The starting design was an 83-residue helical minibinder, and it had no well-defined position on its target, a RecX family transcriptional regulator from Oenococcus oeni. All structures and binding effects here were computed rather than measured, and may be mistaken.

Target sequence: RLKDEKYLDDKIYAENFVRTQANLQAAGPLVISQKLKLVGIPNTDIEAALAVYETNDQMENALSLAEKYQKHYSKNSIIKQKQKINQALYTKGYDSDLIKATIDKLVFEEDNKQQLE

Starting design: EEEEEEEEERERGKHLAMPVNDIIREAEEEGDKYSEEELIEALRDFEEFLEEFLSVNPGVEEAREALEKLRRLIEEVRRRRRR

The first mutant changed binder arginine 12 to serine, in the first helix, where no contacts could yet be assigned. It was a poorer predicted binder than the start, which remained the template, meaning the best design so far. Neither had a reliable placement, so contacts could not explain the difference.

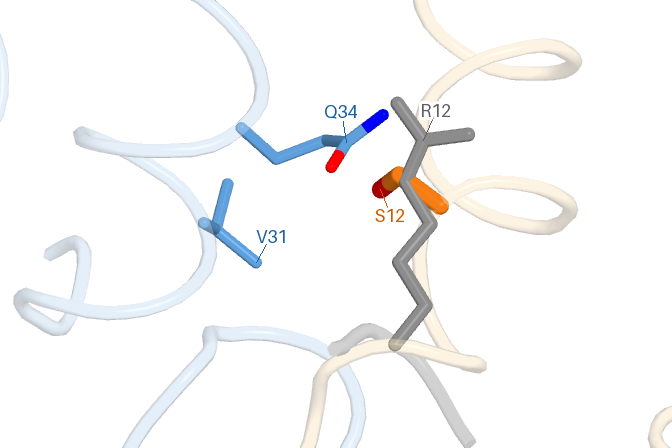
Arginine 12 (gray) to serine (orange), with target Val31 and Gln34 (blue) and the old binder laid onto the new pose. Dashes in these pictures mark polar contacts in a single prediction; the description keeps to bonds found in a majority of the models.

In the binder's second helix, phenylalanine 46, also without known partners, was changed to tryptophan. This was predicted to impair binding. The binder's position stayed uncertain, leaving no structural explanation.

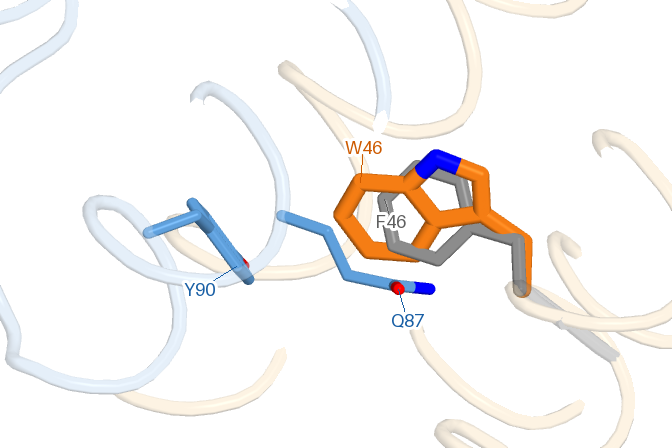
Phenylalanine 46 to tryptophan near target Gln87 and Tyr90, with the old binder laid onto the new pose.

Proline 19 to threonine altered the first helix of the same unplaced template. The mutant was predicted to bind more weakly. Removing a proline often helps a helix, but no dependable pose emerged, and the cause was unclear.

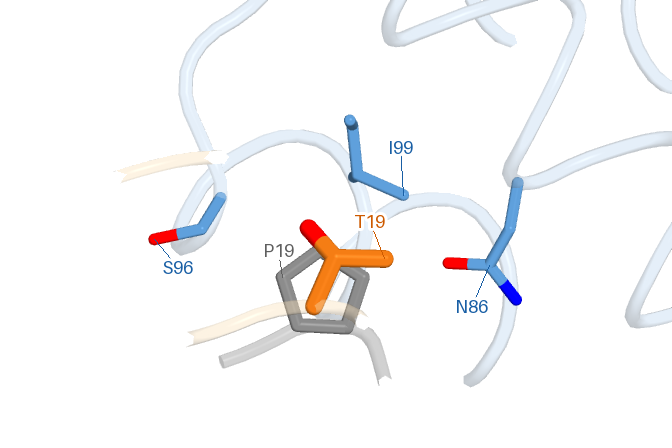
Proline 19 to threonine, with target Asn86, Ser96 and Ile99.

Glutamate 8 to tyrosine replaced another first-helix residue with no assignable contacts. It was predicted to improve binding, and the mutant became the template. The binder now had a defined pose, with its Tyr8 against target Gln34. A neutral ring probably offered this target helix a better packing surface than a charged, flexible glutamate.

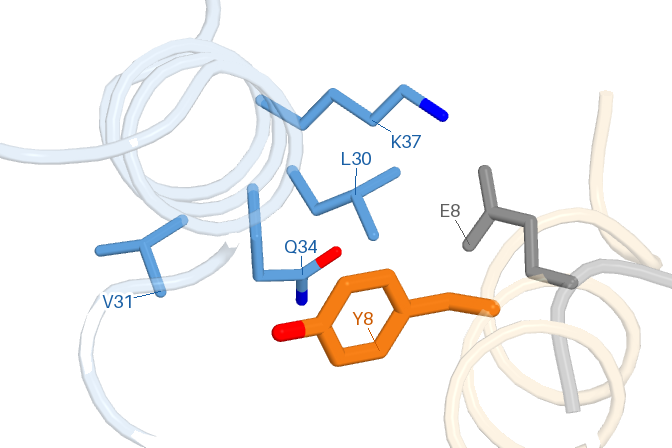
Glutamate 8 to tyrosine, with target Leu30, Val31, Gln34 and Lys37.

Tyrosine 8 to phenylalanine removed the hydroxyl from the ring resting on target Gln34. Predicted binding was about the same, and Tyr8 stayed. The new ring touched target Leu30 and Gln34, while binder Phe46 reached target Gln87 and binder His15 lost a hydrogen bond to target Ser96. The ring seemed to matter more than the hydroxyl.

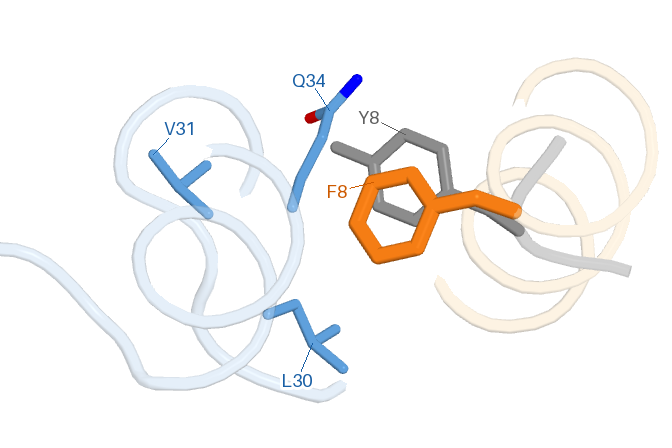
Tyrosine 8 to phenylalanine, with target Leu30, Val31 and Gln34.

Glutamate 4 to aspartate shortened a side chain early in the first helix that only grazed target Lys37. The prediction hardly moved, and the template was kept. Asp4 had no consistent partner, and binder Asp45 lost its salt bridge to target Lys80. Neither lost contact appeared important.

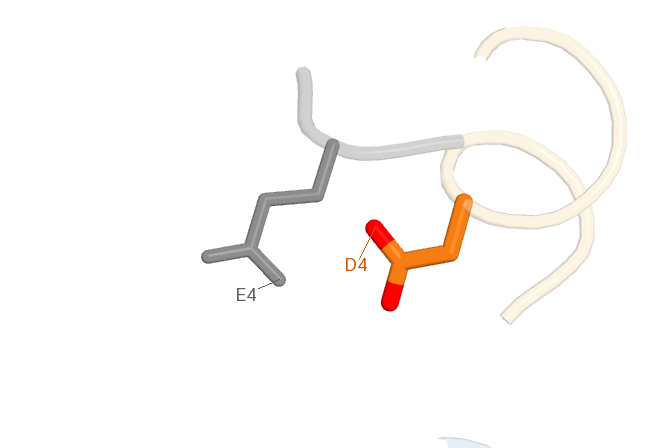
Glutamate 4 to aspartate, with the old binder laid onto the new pose and no target residue near enough to draw.

Aspartate 45 to glycine removed the second-helix side chain that paired with target Lys80. This mutant was a better predicted binder and became the template. Gly45 lightly brushed target Lys80, Gln83 and Gln87, and binder Phe46 gained contact with target Asn86, although binder Glu41 also lost its salt bridge to Lys80. Glycine usually costs helix stability, but here it may have let the helix settle closer to the target.

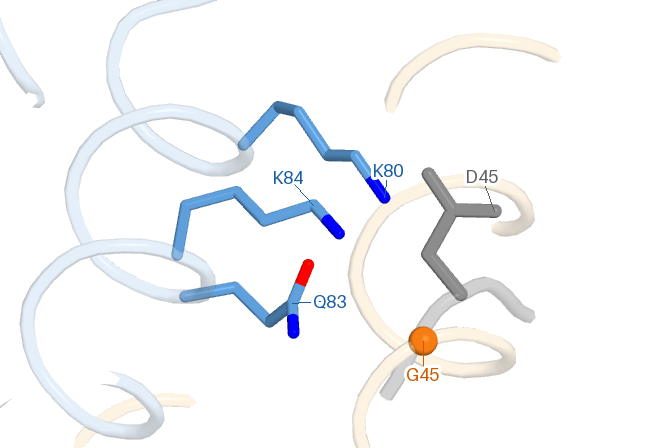
Aspartate 45 to glycine, with target Lys80, Gln83 and Lys84.

One turn away, glutamate 41 to valine replaced a binder residue that still leaned on target Lys80. It was predicted to impair binding severely and was dropped. The binder could no longer be placed reliably. Valine is branched near the backbone and less suited to helices, and an acidic group may have been useful beside the lysine even without a salt bridge.

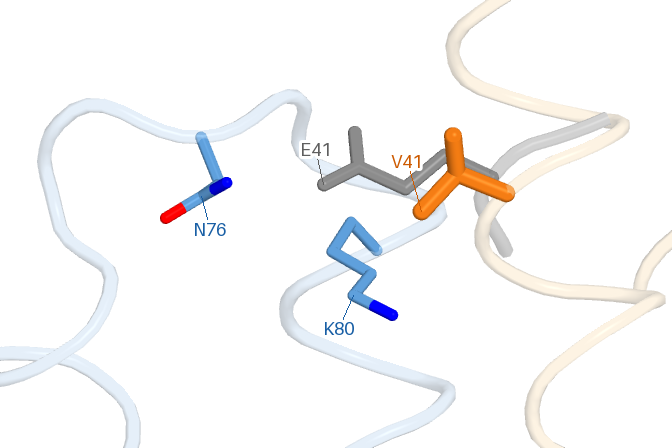
Glutamate 41 to valine, laid onto the template's pose, with target Asn76 and Lys80.

Phenylalanine 46 to tryptophan was then tried in the template carrying Tyr8 and Gly45, where Phe46 lay against target Gln83, Asn86 and Gln87. The mutant was predicted to bind much more tightly and became the template. Trp46 kept the same partners, and its larger ring, with a polar NH, plausibly covered these amide side chains better. In the first helix, binder Glu4 settled against target Lys37 and binder Arg12 hydrogen bonded to the backbone of target Tyr94. Binder His15 left target Leu30 and Asp95 and now bonded to target Ser96 through its own backbone. Since this mutation had hurt the starting design, its benefit apparently depended on one or both earlier changes.

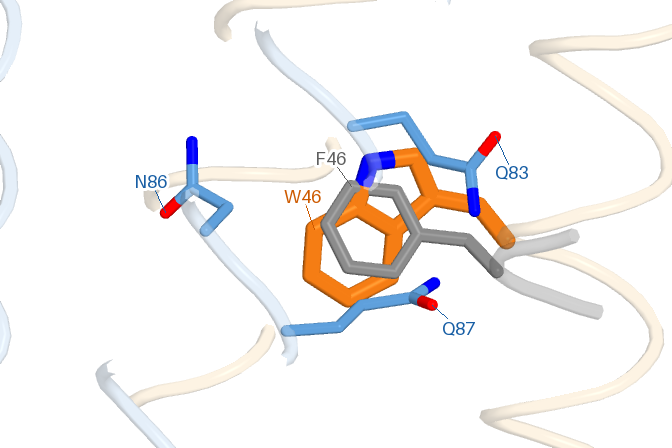
Phenylalanine 46 to tryptophan, with target Gln83, Asn86 and Gln87.

Proline 19 to leucine changed a binder residue that just reached target Asn86. Predicted binding was essentially unchanged, so proline stayed. Leu19 nestled against target Tyr90, Ser96 and Ile99, but binder Tyr8 lost target Leu30, and binder Arg12 and His15 rearranged their hydrogen bonds. The local gain may have been offset along the helix.

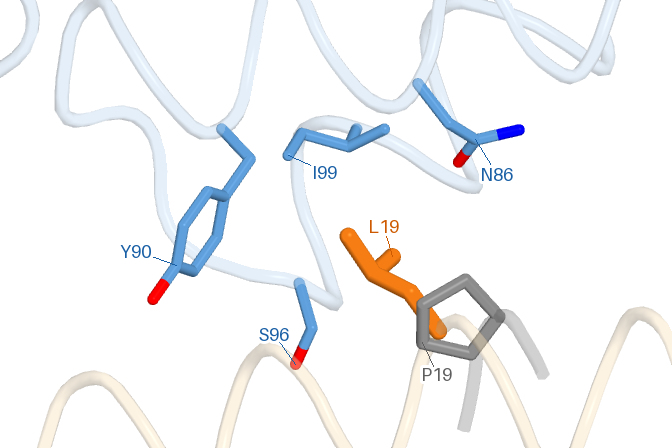
Proline 19 to leucine, with target Asn86, Tyr90, Ser96 and Ile99.

Glutamate 26 to leucine replaced a residue late in the first helix that touched target Ile79 and formed a salt bridge with target Lys82. The result was a poorer predicted binder, and it was not kept. Leu26 retained the Ile79 contact without the salt bridge, and binder Glu4, Tyr8 and Arg12 lost contacts as others formed. A purely hydrophobic group may have been ill suited beside the charged lysine.

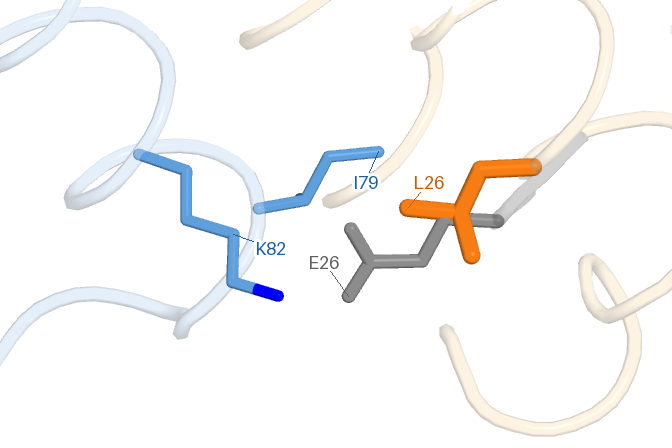
Glutamate 26 to leucine, with target Ile79 and Lys82.

Isoleucine 23 to phenylalanine enlarged another first-helix residue resting on target Ile79. The mutant was predicted to bind far more weakly than the template. Phe23 touched target Gln83 as well as Ile79, but binder Glu4, Tyr8 and Arg12 lost their respective contacts with target Lys37, Leu30 and Tyr94. The bulkier ring may have shifted the whole helix.

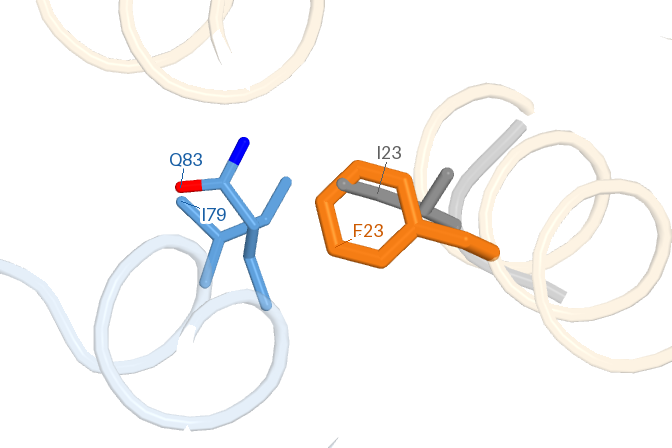
Isoleucine 23 to phenylalanine, with target Ile79 and Gln83.

Phenylalanine 49 to valine shrank a second-helix residue lying against target Gln87 and Tyr90. This was predicted to impair binding greatly. No trustworthy pose remained, probably because valine was too short to replace the ring's packing against the tyrosine.

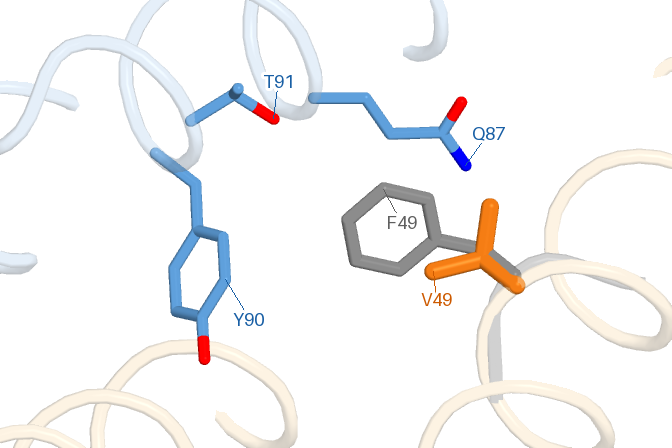
Phenylalanine 49 to valine, laid onto the template's pose, with target Gln87, Tyr90 and Thr91.

Leucine 16 to glutamate put a charge where the first helix met target Tyr90. The mutant was a much poorer predicted binder. It too lacked a defined position, likely reflecting lost hydrophobic packing and the cost of shielding a carboxylate from water.

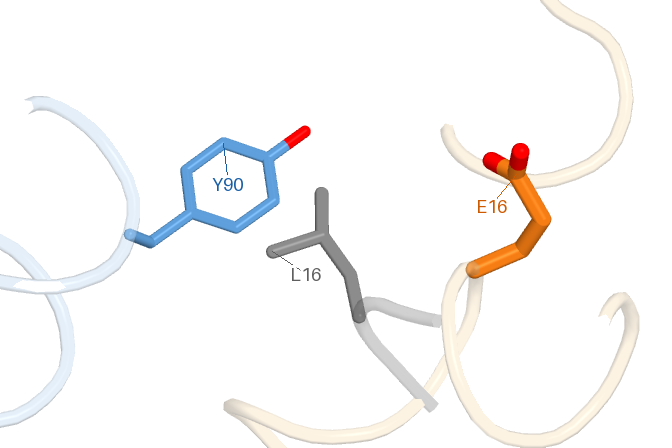
Leucine 16 to glutamate, laid onto the template's pose, with target Tyr90.

Glutamate 38 to tryptophan placed a large ring early in the second helix, where the glutamate had touched target Ser77. Binding was predicted to be far weaker, and the template stood. The binder's placement became uncertain, perhaps because there was too little room beside this target loop.

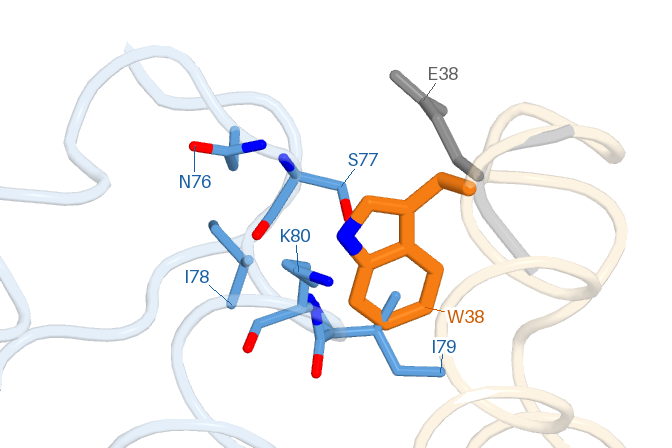
Glutamate 38 to tryptophan, laid onto the template's pose, with target Asn76 through Lys80.

Tyrosine 8 to phenylalanine was repeated with Trp46 present and the tyrosine touching target Leu30 and Gln34. Predicted binding stayed about level, and Tyr8 was retained. Phe8 added target Val31, while binder Arg12 lost its bond to the backbone of target Tyr94. The hydroxyl again looked dispensable.

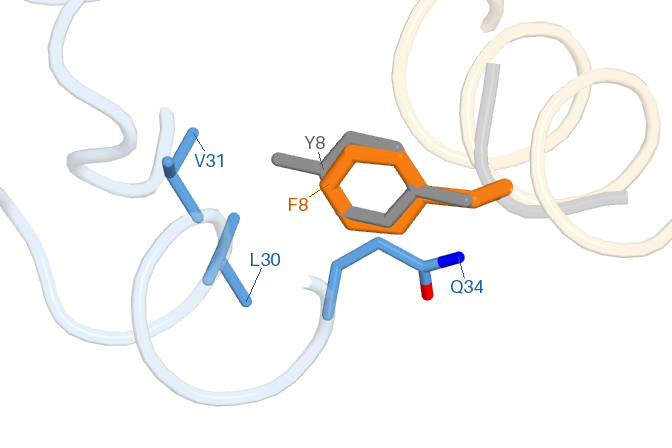
Tyrosine 8 to phenylalanine, with target Leu30, Val31 and Gln34.

Glutamate 26 to glutamine neutralized the binder residue that touched target Ile79 and paired with target Lys82. It made little difference to predicted binding, and the template was unchanged. Gln26 kept the Ile79 contact but lost the salt bridge, and binder Pro19 pressed against target Asn86. Taken with the leucine mutant, this suggested that polarity mattered more here than charge.

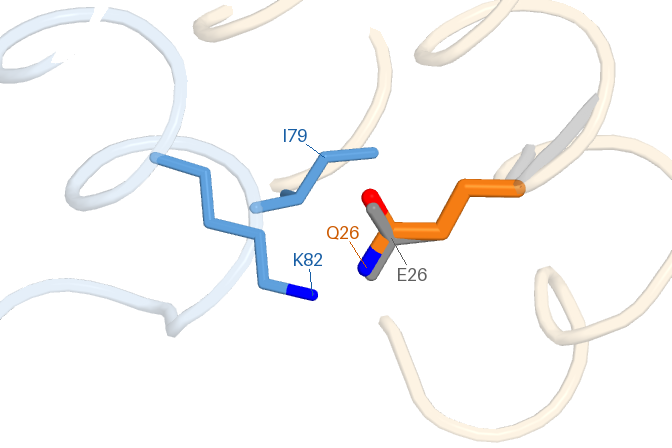
Glutamate 26 to glutamine, with target Ile79 and Lys82.

Arginine 12 to phenylalanine replaced a binder side chain that lay along target Leu30 and Tyr90 and hydrogen bonded to the target backbone at Tyr90 and Tyr94. The mutation was predicted to impair binding sharply. Phe12 touched target Leu30, Val31 and Tyr90 and bonded to Tyr90 through its own backbone, but its ring could not donate arginine's hydrogen bonds. Binder Tyr8, His15 and Glu26 also lost contacts, though His15 found others. Added packing apparently could not replace a long polar side chain, which also fitted the earlier serine result.

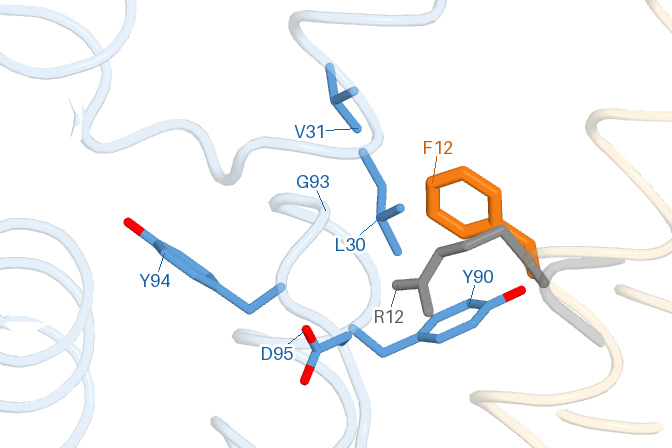
Arginine 12 to phenylalanine, with target Leu30, Val31, Tyr90 and Gly93 through Asp95.

The best design carried glutamate 8 to tyrosine, aspartate 45 to glycine and phenylalanine 46 to tryptophan. It was a far better predicted binder than the start, with a confidently modelled interface.

Final design: EEEEEEEYERERGKHLAMPVNDIIREAEEEGDKYSEEELIEALRGWEEFLEEFLSVNPGVEEAREALEKLRRLIEEVRRRRRR

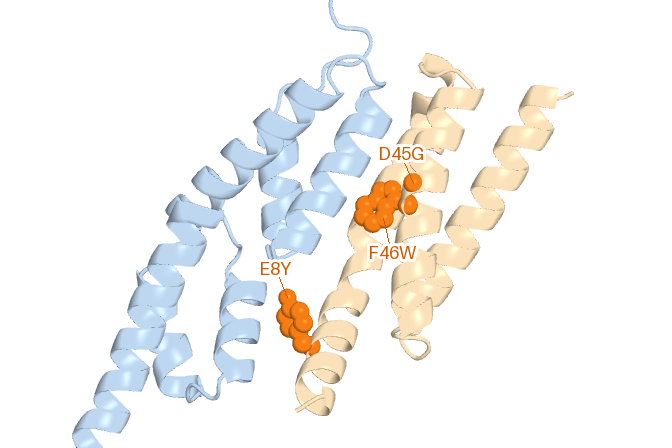
The final complex, with the target pale blue, the binder pale orange and the side chains that differ from the start as orange spheres.

Overall, the predictions favored two binder helices meeting around target Tyr90, with hydrophobic Leu16 and aromatic Phe49 against it and Arg12 bonding to the nearby target backbone. They also favored an aromatic ring at binder position 8, facing target Leu30 and Gln34, and glycine at 45, whose backbone hydrogen bonded to target Gln87. With those in place, tryptophan at 46 suited the target's patch of Gln83, Asn86 and Gln87. Around target Ser77 to Lys82, they preferred a binder with isoleucine at 23, a polar residue at 26 and glutamates at 38 and 41. They disfavored bulky rings at binder positions 12, 23 and 38, an acid at 16, leucine at 26 and valine at 41 or 49. Extra contacts alone did not ensure tighter predicted binding, and the salt bridges from binder positions 26 and 45 appeared expendable.